The target is a cyanobacterial photolyase/cryptochrome alpha/beta domain-containing protein: MPSLIWFNEDSLNPEHQMVKDYADAPKVYVFDAPYLQAQNIAKHRIQFIYEALLEIPSIQIYKGETVAVLLQLIKDLAISEVVTTETPNHMIKGWQNELQKSIDLVTYPEIFPVTDHSSPRRFSRYWRKHERSWLTV

The starting binder is an antibody Fv: VH: EVQLVESGGGLVQPGGSLRLSCAASGFTISRSRMSWVRQAPGKGLEWVSVILTNGDTNYADSVKGRFTISRHNSKNTLYLQMNSLRAEDTAVYYCARLRPGDAVWGQGTTVTVSS VL: DIVMTQSPSFLSASVGDRVTITCRASQGIDDFFLAWYQQKPGKAPKLLIYAASSLQSGVPSRFSGSGSGTEFTLTISSLQPEDFATYYCQQNDDEGIITFGQGTKLEIK

Predicted structure:
């Protein structure tokens, strides 16, 4: 029974229990650029997210409208359930609620990393080098 | 092994009430959308209700307002509370976990609504 | 709600025949959530085809599915004695509502 792990911005931990429990599942994150722009998400936050994603082995990063991208991935990969984490973010909760009408959505308790700080200086250099490729989708 | 076992069916008079149970094993019931599906004697399958993983519910128009789907997570059990029963509710009731490529059905429990 | 209409409602056929059953949706549906079931008397339904055309594990290759949008077809390429049963199409919509076709009873000629 194929599963898909969907990371959200509040749970970018490569050591999360869901990764251990679903070791063979593809790991996915969606950069929802229109959402990020509409919410005025600071460039430093986007840089932090990208740096955290680089630490997740075999992460597959997509760009687009989150629910639409995930529904297409479900079809392309023949997924029967999506695995993700709880979040206090009401907009991500909204995506979770919409998605679970179409597919089983397994939600793990939110576990905040003890040390989830990334070096802004190091990530900032990488971001400047690759910023254009993220924003031109 | 994934299994679903229904219970609680029986004979009931019109206007009566009945509570069906579905015991799940081999998976955690709260991690799946769960459905009740019924089949009247000699008739086709009719979806009755679903409970989604977040707890939201939906119902067929024919049972809305009379039936309530629920679950008890620590007992790993799905329920269907049926009130204001009518003769047309007579059927075998299945609980089911219906996923693309992965469908699990119970053996069914029979509800007969008759004077 | 989306109405699923199967055709024919009854079908009489001989062992070895090619059988085609059609399911029509009242509006366009996502074929990934279209399934076909087989049901024998006194038994729960058995999944045959999911995602309109994907064969379920353990189901014989003589079963196949096709279609998209509003029209879907289940085909049995060479009917076997164990294939006499009732067949249902099923869809799952974007509100979590499930609808079955009325069924097609396949009987031995």

The site spans two helical stretches of the target, around Lys75 and from Asn97 to Ser102, and a loop running through Asp104 into a strand at Leu105 and Val106. Antibody residues are labelled heavy-chain or light-chain and numbered sequentially along each chain; unlabelled residues are the target's. All structures and binding effects here are computed, not measured. Each trial is compared with the parent sequence, the best design so far.

Trial 1: What happens on changing heavy-chain arginine 31 to asparagine, heavy-chain leucine 52 to phenylalanine and light-chain phenylalanine 32 to tryptophan?

Result: Predicted affinity increases, and all three substitutions are kept. Their partners stay the same: Val106 for the first, Gln100 and Lys101 for the second, and Ile74, Lys75 and Ala78 for the third. The larger aromatics may cover the helices better.

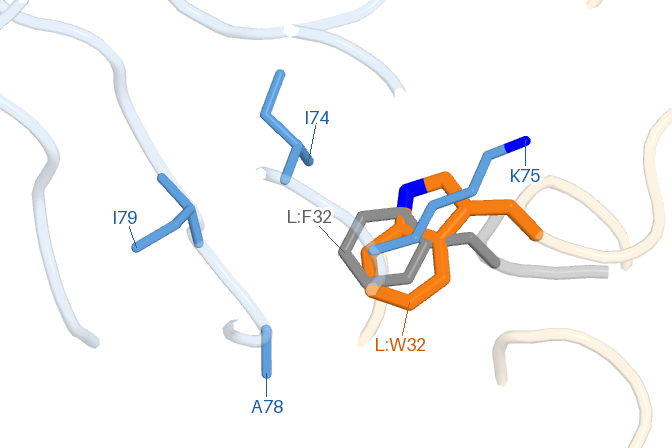
Light-chain phenylalanine 32 to tryptophan near Ile74, Lys75 and Ala78, with the old side chain gray, the new orange and the target blue. These views use one predicted model apiece and draw its polar contacts as dashes; a bond that most other predictions lack is treated as absent in the text.

Trial 2: What about heavy-chain asparagine 54 to serine with light-chain aspartate 94 to lysine?

Result: Predicted binding is improved, so both carry forward. In CDR-H2, serine trades a hydrogen bond to Asn97 for bonds to Gln100. The lysine, like the aspartate, only grazes Lys101. Nearby, heavy-chain Asp56 gains a hydrogen bond to Gln100, and light-chain Asn92 one to the Lys101 backbone.

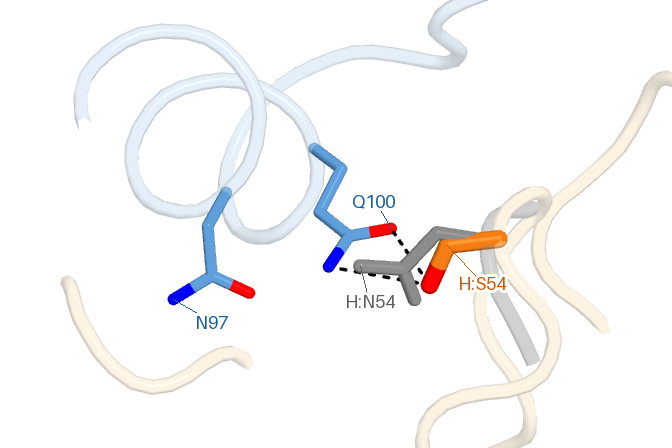
Heavy-chain asparagine 54 to serine, beside Asn97 and Gln100.

Trial 3: How do heavy-chain asparagine 31 to valine, heavy-chain threonine 53 to tryptophan and light-chain glutamate 95 to aspartate fare?

Result: Predicted affinity is much lower. Valine adds a backbone hydrogen bond to Leu105, while tryptophan packs broadly but loses threonine's bond to that residue. Aspartate, one carbon shorter than glutamate, loses the Lys101 salt bridge, probably for lack of reach.

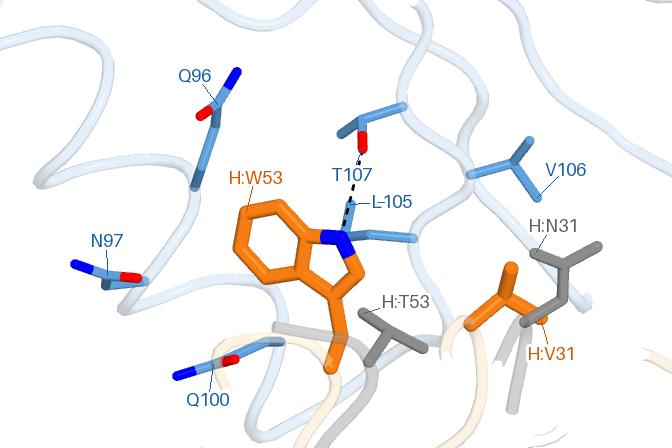
Heavy-chain threonine 53 to tryptophan and asparagine 31 to valine, near Gln100, Leu105 and Val106.

Trial 4: What follows from three heavy-chain substitutions, serine 32 to arginine, threonine 53 to valine and serine 54 to glutamine?

Result: The variant is expected to be a far weaker binder. It cannot be placed reliably, so its contacts are unknown. Valine does lack the hydroxyl that likely bonds threonine to the Leu105 backbone.

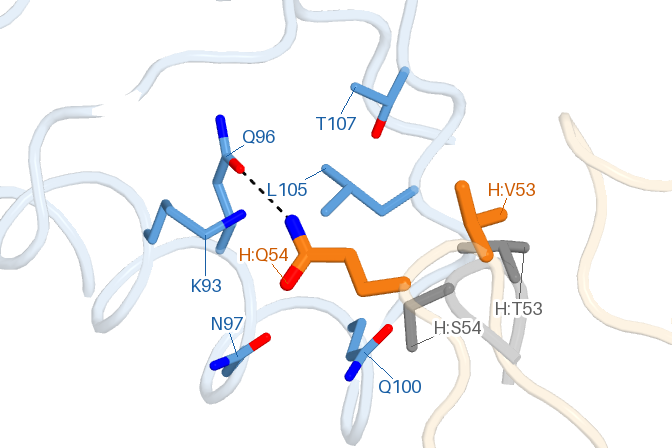
Heavy-chain serine 54 to glutamine and threonine 53 to valine, near Asn97, Gln100 and Leu105.

Trial 5: What if we return heavy-chain serine 54 to asparagine and change light-chain phenylalanine 33 to tyrosine and light-chain asparagine 92 to glutamine?

Result: Predicted affinity is higher, making this the parent sequence. In CDR-L1, tyrosine still rests against Ser102 and adds a hydrogen bond to its backbone, presumably through the new hydroxyl. Glutamine keeps the Lys101 backbone bond, and asparagine regains Asn97.

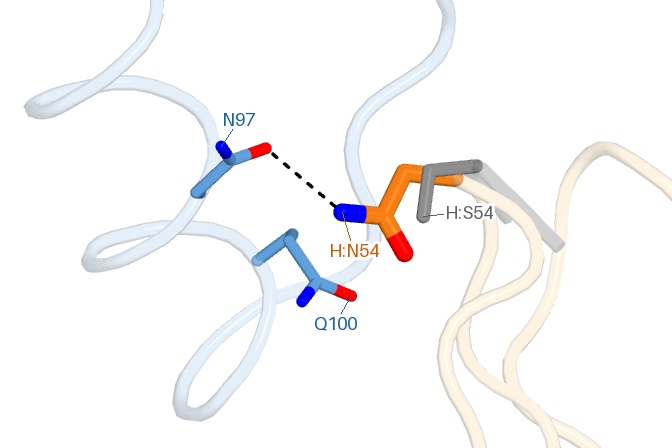
Heavy-chain serine 54 to asparagine, beside Asn97 and Gln100.

Trial 6: What comes of heavy-chain phenylalanine 52 to arginine with light-chain tryptophan 32 to phenylalanine?

Result: Predicted binding is reduced. Arginine still lies against Gln100 and Lys101, and the smaller light-chain ring touches Ile74 as well as Lys75 and Ala78. These contacts do not readily explain the decline.

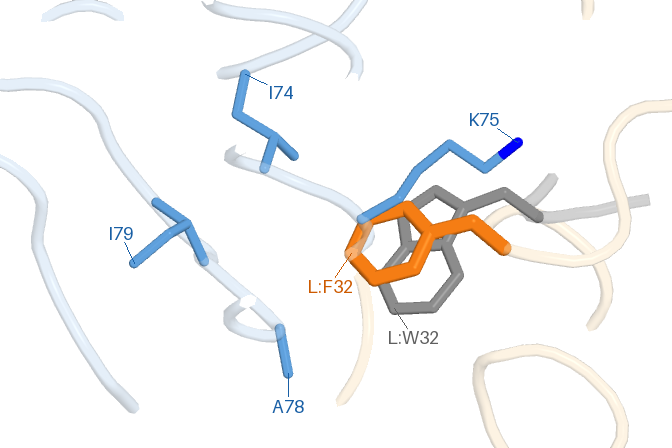
Light-chain tryptophan 32 to phenylalanine, near Ile74, Lys75 and Ala78.

Trial 7: And heavy-chain phenylalanine 52 to arginine alongside light-chain glutamine 92 to histidine and light-chain glutamate 95 to phenylalanine?

Result: Predicted affinity decreases sharply. Arginine hydrogen-bonds to Gln100, but Lys101 loses its aromatic neighbour, a backbone hydrogen bond and its salt bridge. Loosening the hold on this lysine is a plausible cause.

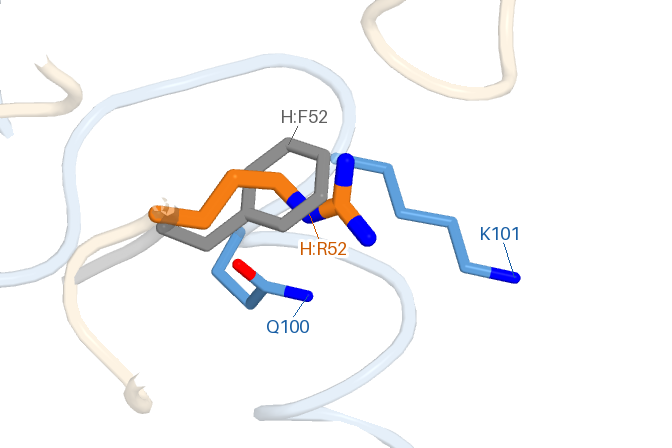
Heavy-chain phenylalanine 52 to arginine, beside Gln100 and Lys101.

Trial 8: What is the effect of heavy-chain arginine 33 to leucine, heavy-chain arginine 97 to tyrosine and light-chain tyrosine 33 to lysine?

Result: The combination is expected to reduce affinity greatly, and no dependable structure emerges. In the parent sequence, heavy-chain Arg33 bonds to the Gln100 and Lys101 backbones and pairs its charge with Asp104. A leucine side chain can do neither.

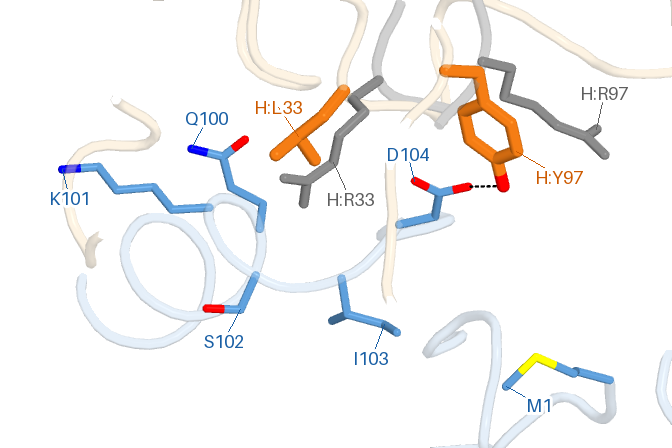
Heavy-chain arginine 33 to leucine and arginine 97 to tyrosine, near Met1, Lys101 and Asp104.

Trial 9: How about heavy-chain asparagine 54 to threonine, light-chain tyrosine 33 to threonine and light-chain lysine 94 to glutamine?

Result: Predicted binding is strongly reduced. The hydrogen bonds to Asn97 and Ser102 may be lost, but the modelled complex is too uncertain to tell.

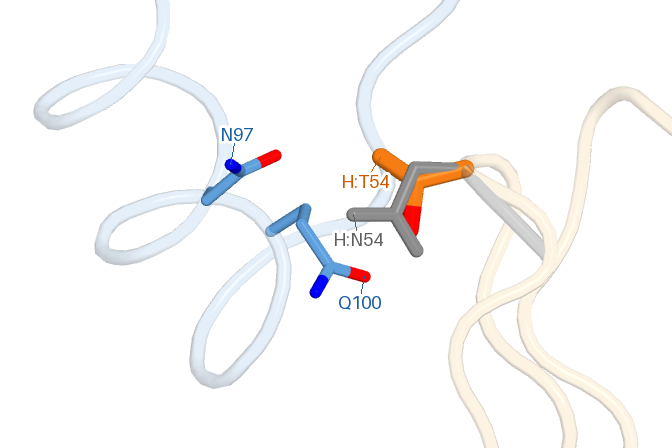
Heavy-chain asparagine 54 to threonine, overlaid on the parent's pose near Asn97 and Gln100.

Trial 10: Where do the heavy-chain substitutions asparagine 31 to valine, threonine 53 to glutamine and aspartate 56 to tyrosine lead?

Result: Predicted affinity is far lower, with no trustworthy binding geometry. The original threonine sits against Asp104 and Leu105, where a longer glutamine may fit poorly, though the other substitutions could matter too.

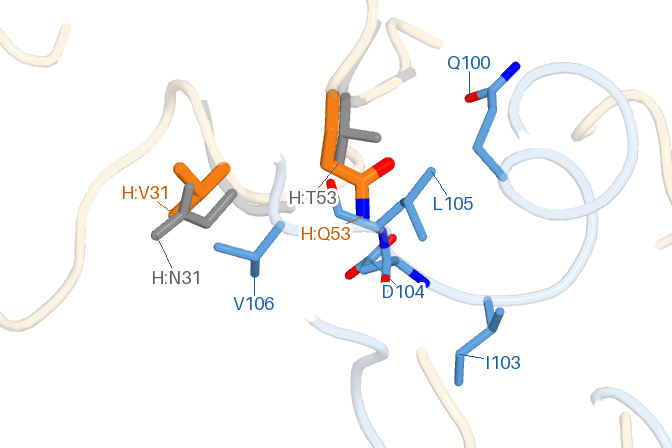
Heavy-chain threonine 53 to glutamine and asparagine 31 to valine, overlaid on the parent's pose near Leu105 and Val106.

Trial 11: What do heavy-chain arginine 99 to methionine and light-chain glutamate 95 to aspartate do?

Result: A much weaker binder is expected. The CDR-H3 arginine forms salt bridges with Glu81 and Asp104, whereas neutral methionine only leans on Ile103. Aspartate again misses the Lys101 salt bridge, so both chains lose charge pairing.

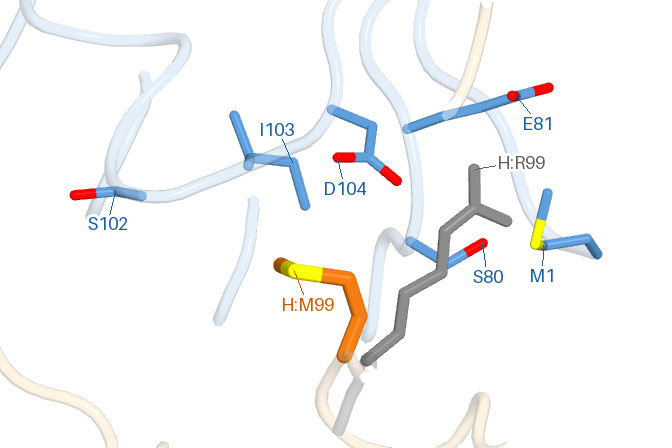
Heavy-chain arginine 99 to methionine, near Glu81, Ile103 and Asp104.

Trial 12: What happens with heavy-chain asparagine 54 to leucine, heavy-chain aspartate 102 to isoleucine and light-chain tyrosine 33 to serine?

Result: Predicted binding is essentially unchanged, and the parent sequence stays. Isoleucine lets go of Met1, and serine of Ser102. Leucine gives up the Asn97 bond but nestles against Gln96, Gln100 and Leu105, which may offset those losses.

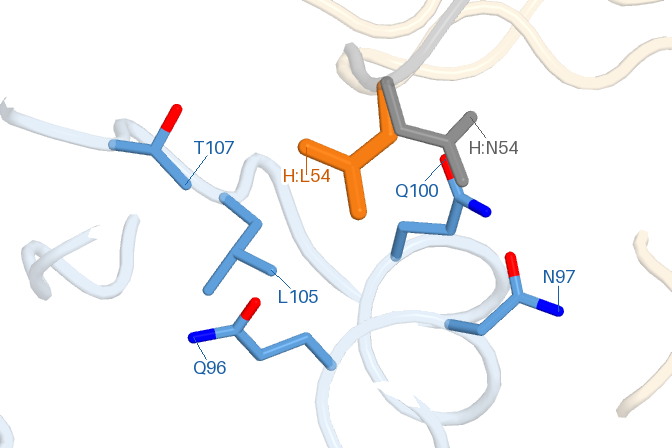
Heavy-chain asparagine 54 to leucine, near Gln96, Gln100 and Leu105.

Trial 13: How do serine 32 to alanine, asparagine 58 to aspartate and arginine 97 to tryptophan, all heavy-chain, perform?

Result: They are expected to enhance affinity, and all join the parent sequence. In CDR-H3, an arginine that merely brushes Met1 gives way to a tryptophan that hydrogen-bonds to Asp104, a natural partner for its ring NH. The other two positions make little or no contact, though they could contribute indirectly.

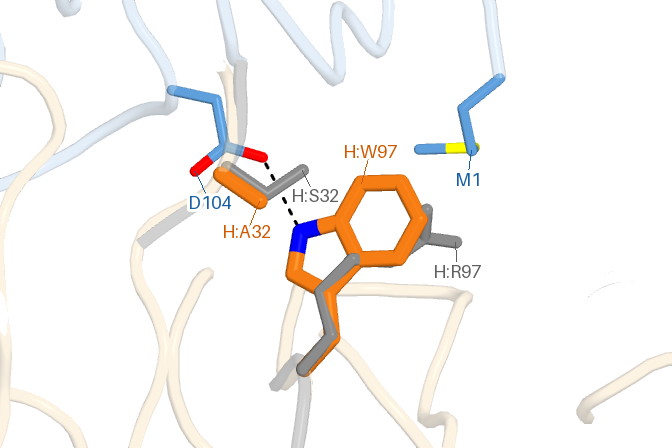
Heavy-chain arginine 97 to tryptophan and serine 32 to alanine, near Met1 and Asp104.

Trial 14: What if we restore two starting residues, changing heavy-chain asparagine 31 to arginine and light-chain lysine 94 to aspartate?

Result: Predicted affinity decreases. Arginine keeps Val106 and adds a hydrogen bond to Tyr22, while the light-chain position remains peripheral. Heavy-chain Thr53 loses its backbone bond to Gln100, but the contacts otherwise offer little explanation.

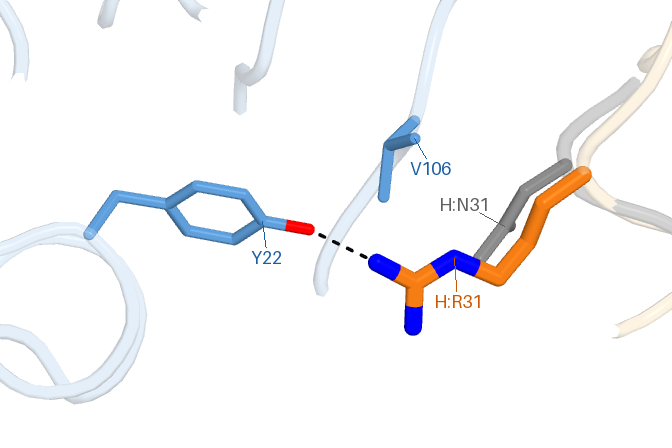
Heavy-chain asparagine 31 to arginine, beside Tyr22 and Val106.

Trial 15: What about heavy-chain arginine 33 to histidine, heavy-chain asparagine 54 to threonine and light-chain glycine 96 to tryptophan?

Result: Predicted binding is greatly reduced, and the complex cannot be modelled with confidence. Histidine may be too short to replace arginine's bond to the Lys101 backbone, and tryptophan may crowd the space beside that lysine.

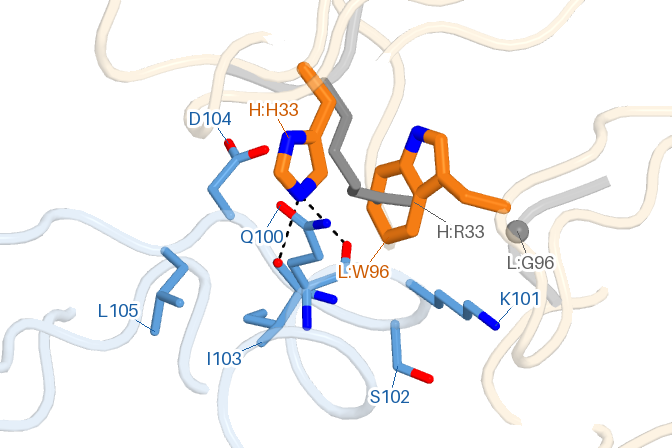
Heavy-chain arginine 33 to histidine and light-chain glycine 96 to tryptophan, near Lys101 and Asp104.

Trial 16: What results from heavy-chain arginine 33 to tyrosine with light-chain glutamate 95 to proline?

Result: Predicted affinity decreases steeply, leaving no reliable structure to inspect. Both original residues grip Lys101. Proline cannot form the salt bridge and may also distort CDR-L3.

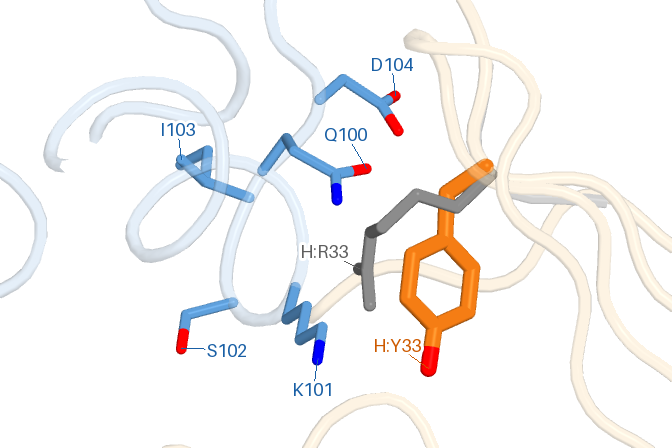
Heavy-chain arginine 33 to tyrosine, near Lys101, Ile103 and Asp104.

The best design comes from trial 13 and is expected to be a far stronger binder than the starting antibody: VH: EVQLVESGGGLVQPGGSLRLSCAASGFTISNARMSWVRQAPGKGLEWVSVIFTNGDTDYADSVKGRFTISRHNSKNTLYLQMNSLRAEDTAVYYCAWLRPGDAVWGQGTTVTVSS VL: DIVMTQSPSFLSASVGDRVTITCRASQGIDDWYLAWYQQKPGKAPKLLIYAASSLQSGVPSRFSGSGSGTEFTLTISSLQPEDFATYYCQQQDKEGIITFGQGTKLEIK

It carries heavy-chain Asn31, Ala32, Phe52, Asp58 and Trp97, and light-chain Trp32, Tyr33, Gln92 and Lys94.

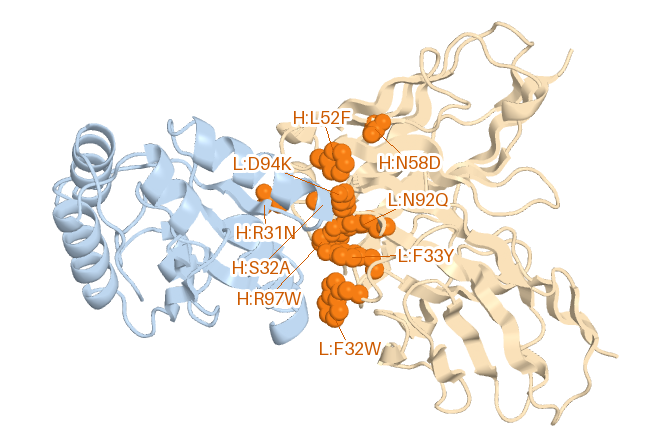
The final complex, with the target pale blue, the binder pale orange and side chains that differ from the start as orange spheres.

Because substitutions come in groups, lessons about single positions are inferences. Still, the predictions favor a binder that surrounds Lys101 and Asp104. For Lys101, that means a long acid at light-chain 95, an aromatic at heavy-chain 52, and hydrogen-bond donors to its backbone from light-chain 92 and heavy-chain Arg33. For Asp104, it means a positive charge from heavy-chain Arg99 and a donor such as heavy-chain Trp97.

Around that core, the predictions favor heavy-chain Thr53 bonding to the Leu105 backbone, light-chain Trp32 against Lys75 and Ala78, and light-chain Tyr33 at Ser102. Heavy-chain 54 is more tolerant, accepting asparagine, serine or leucine in the combinations tried. Avoid replacing heavy-chain Arg33, Thr53 or Arg99, or light-chain Glu95, even with a similar side chain: every variant that does so has much lower predicted affinity.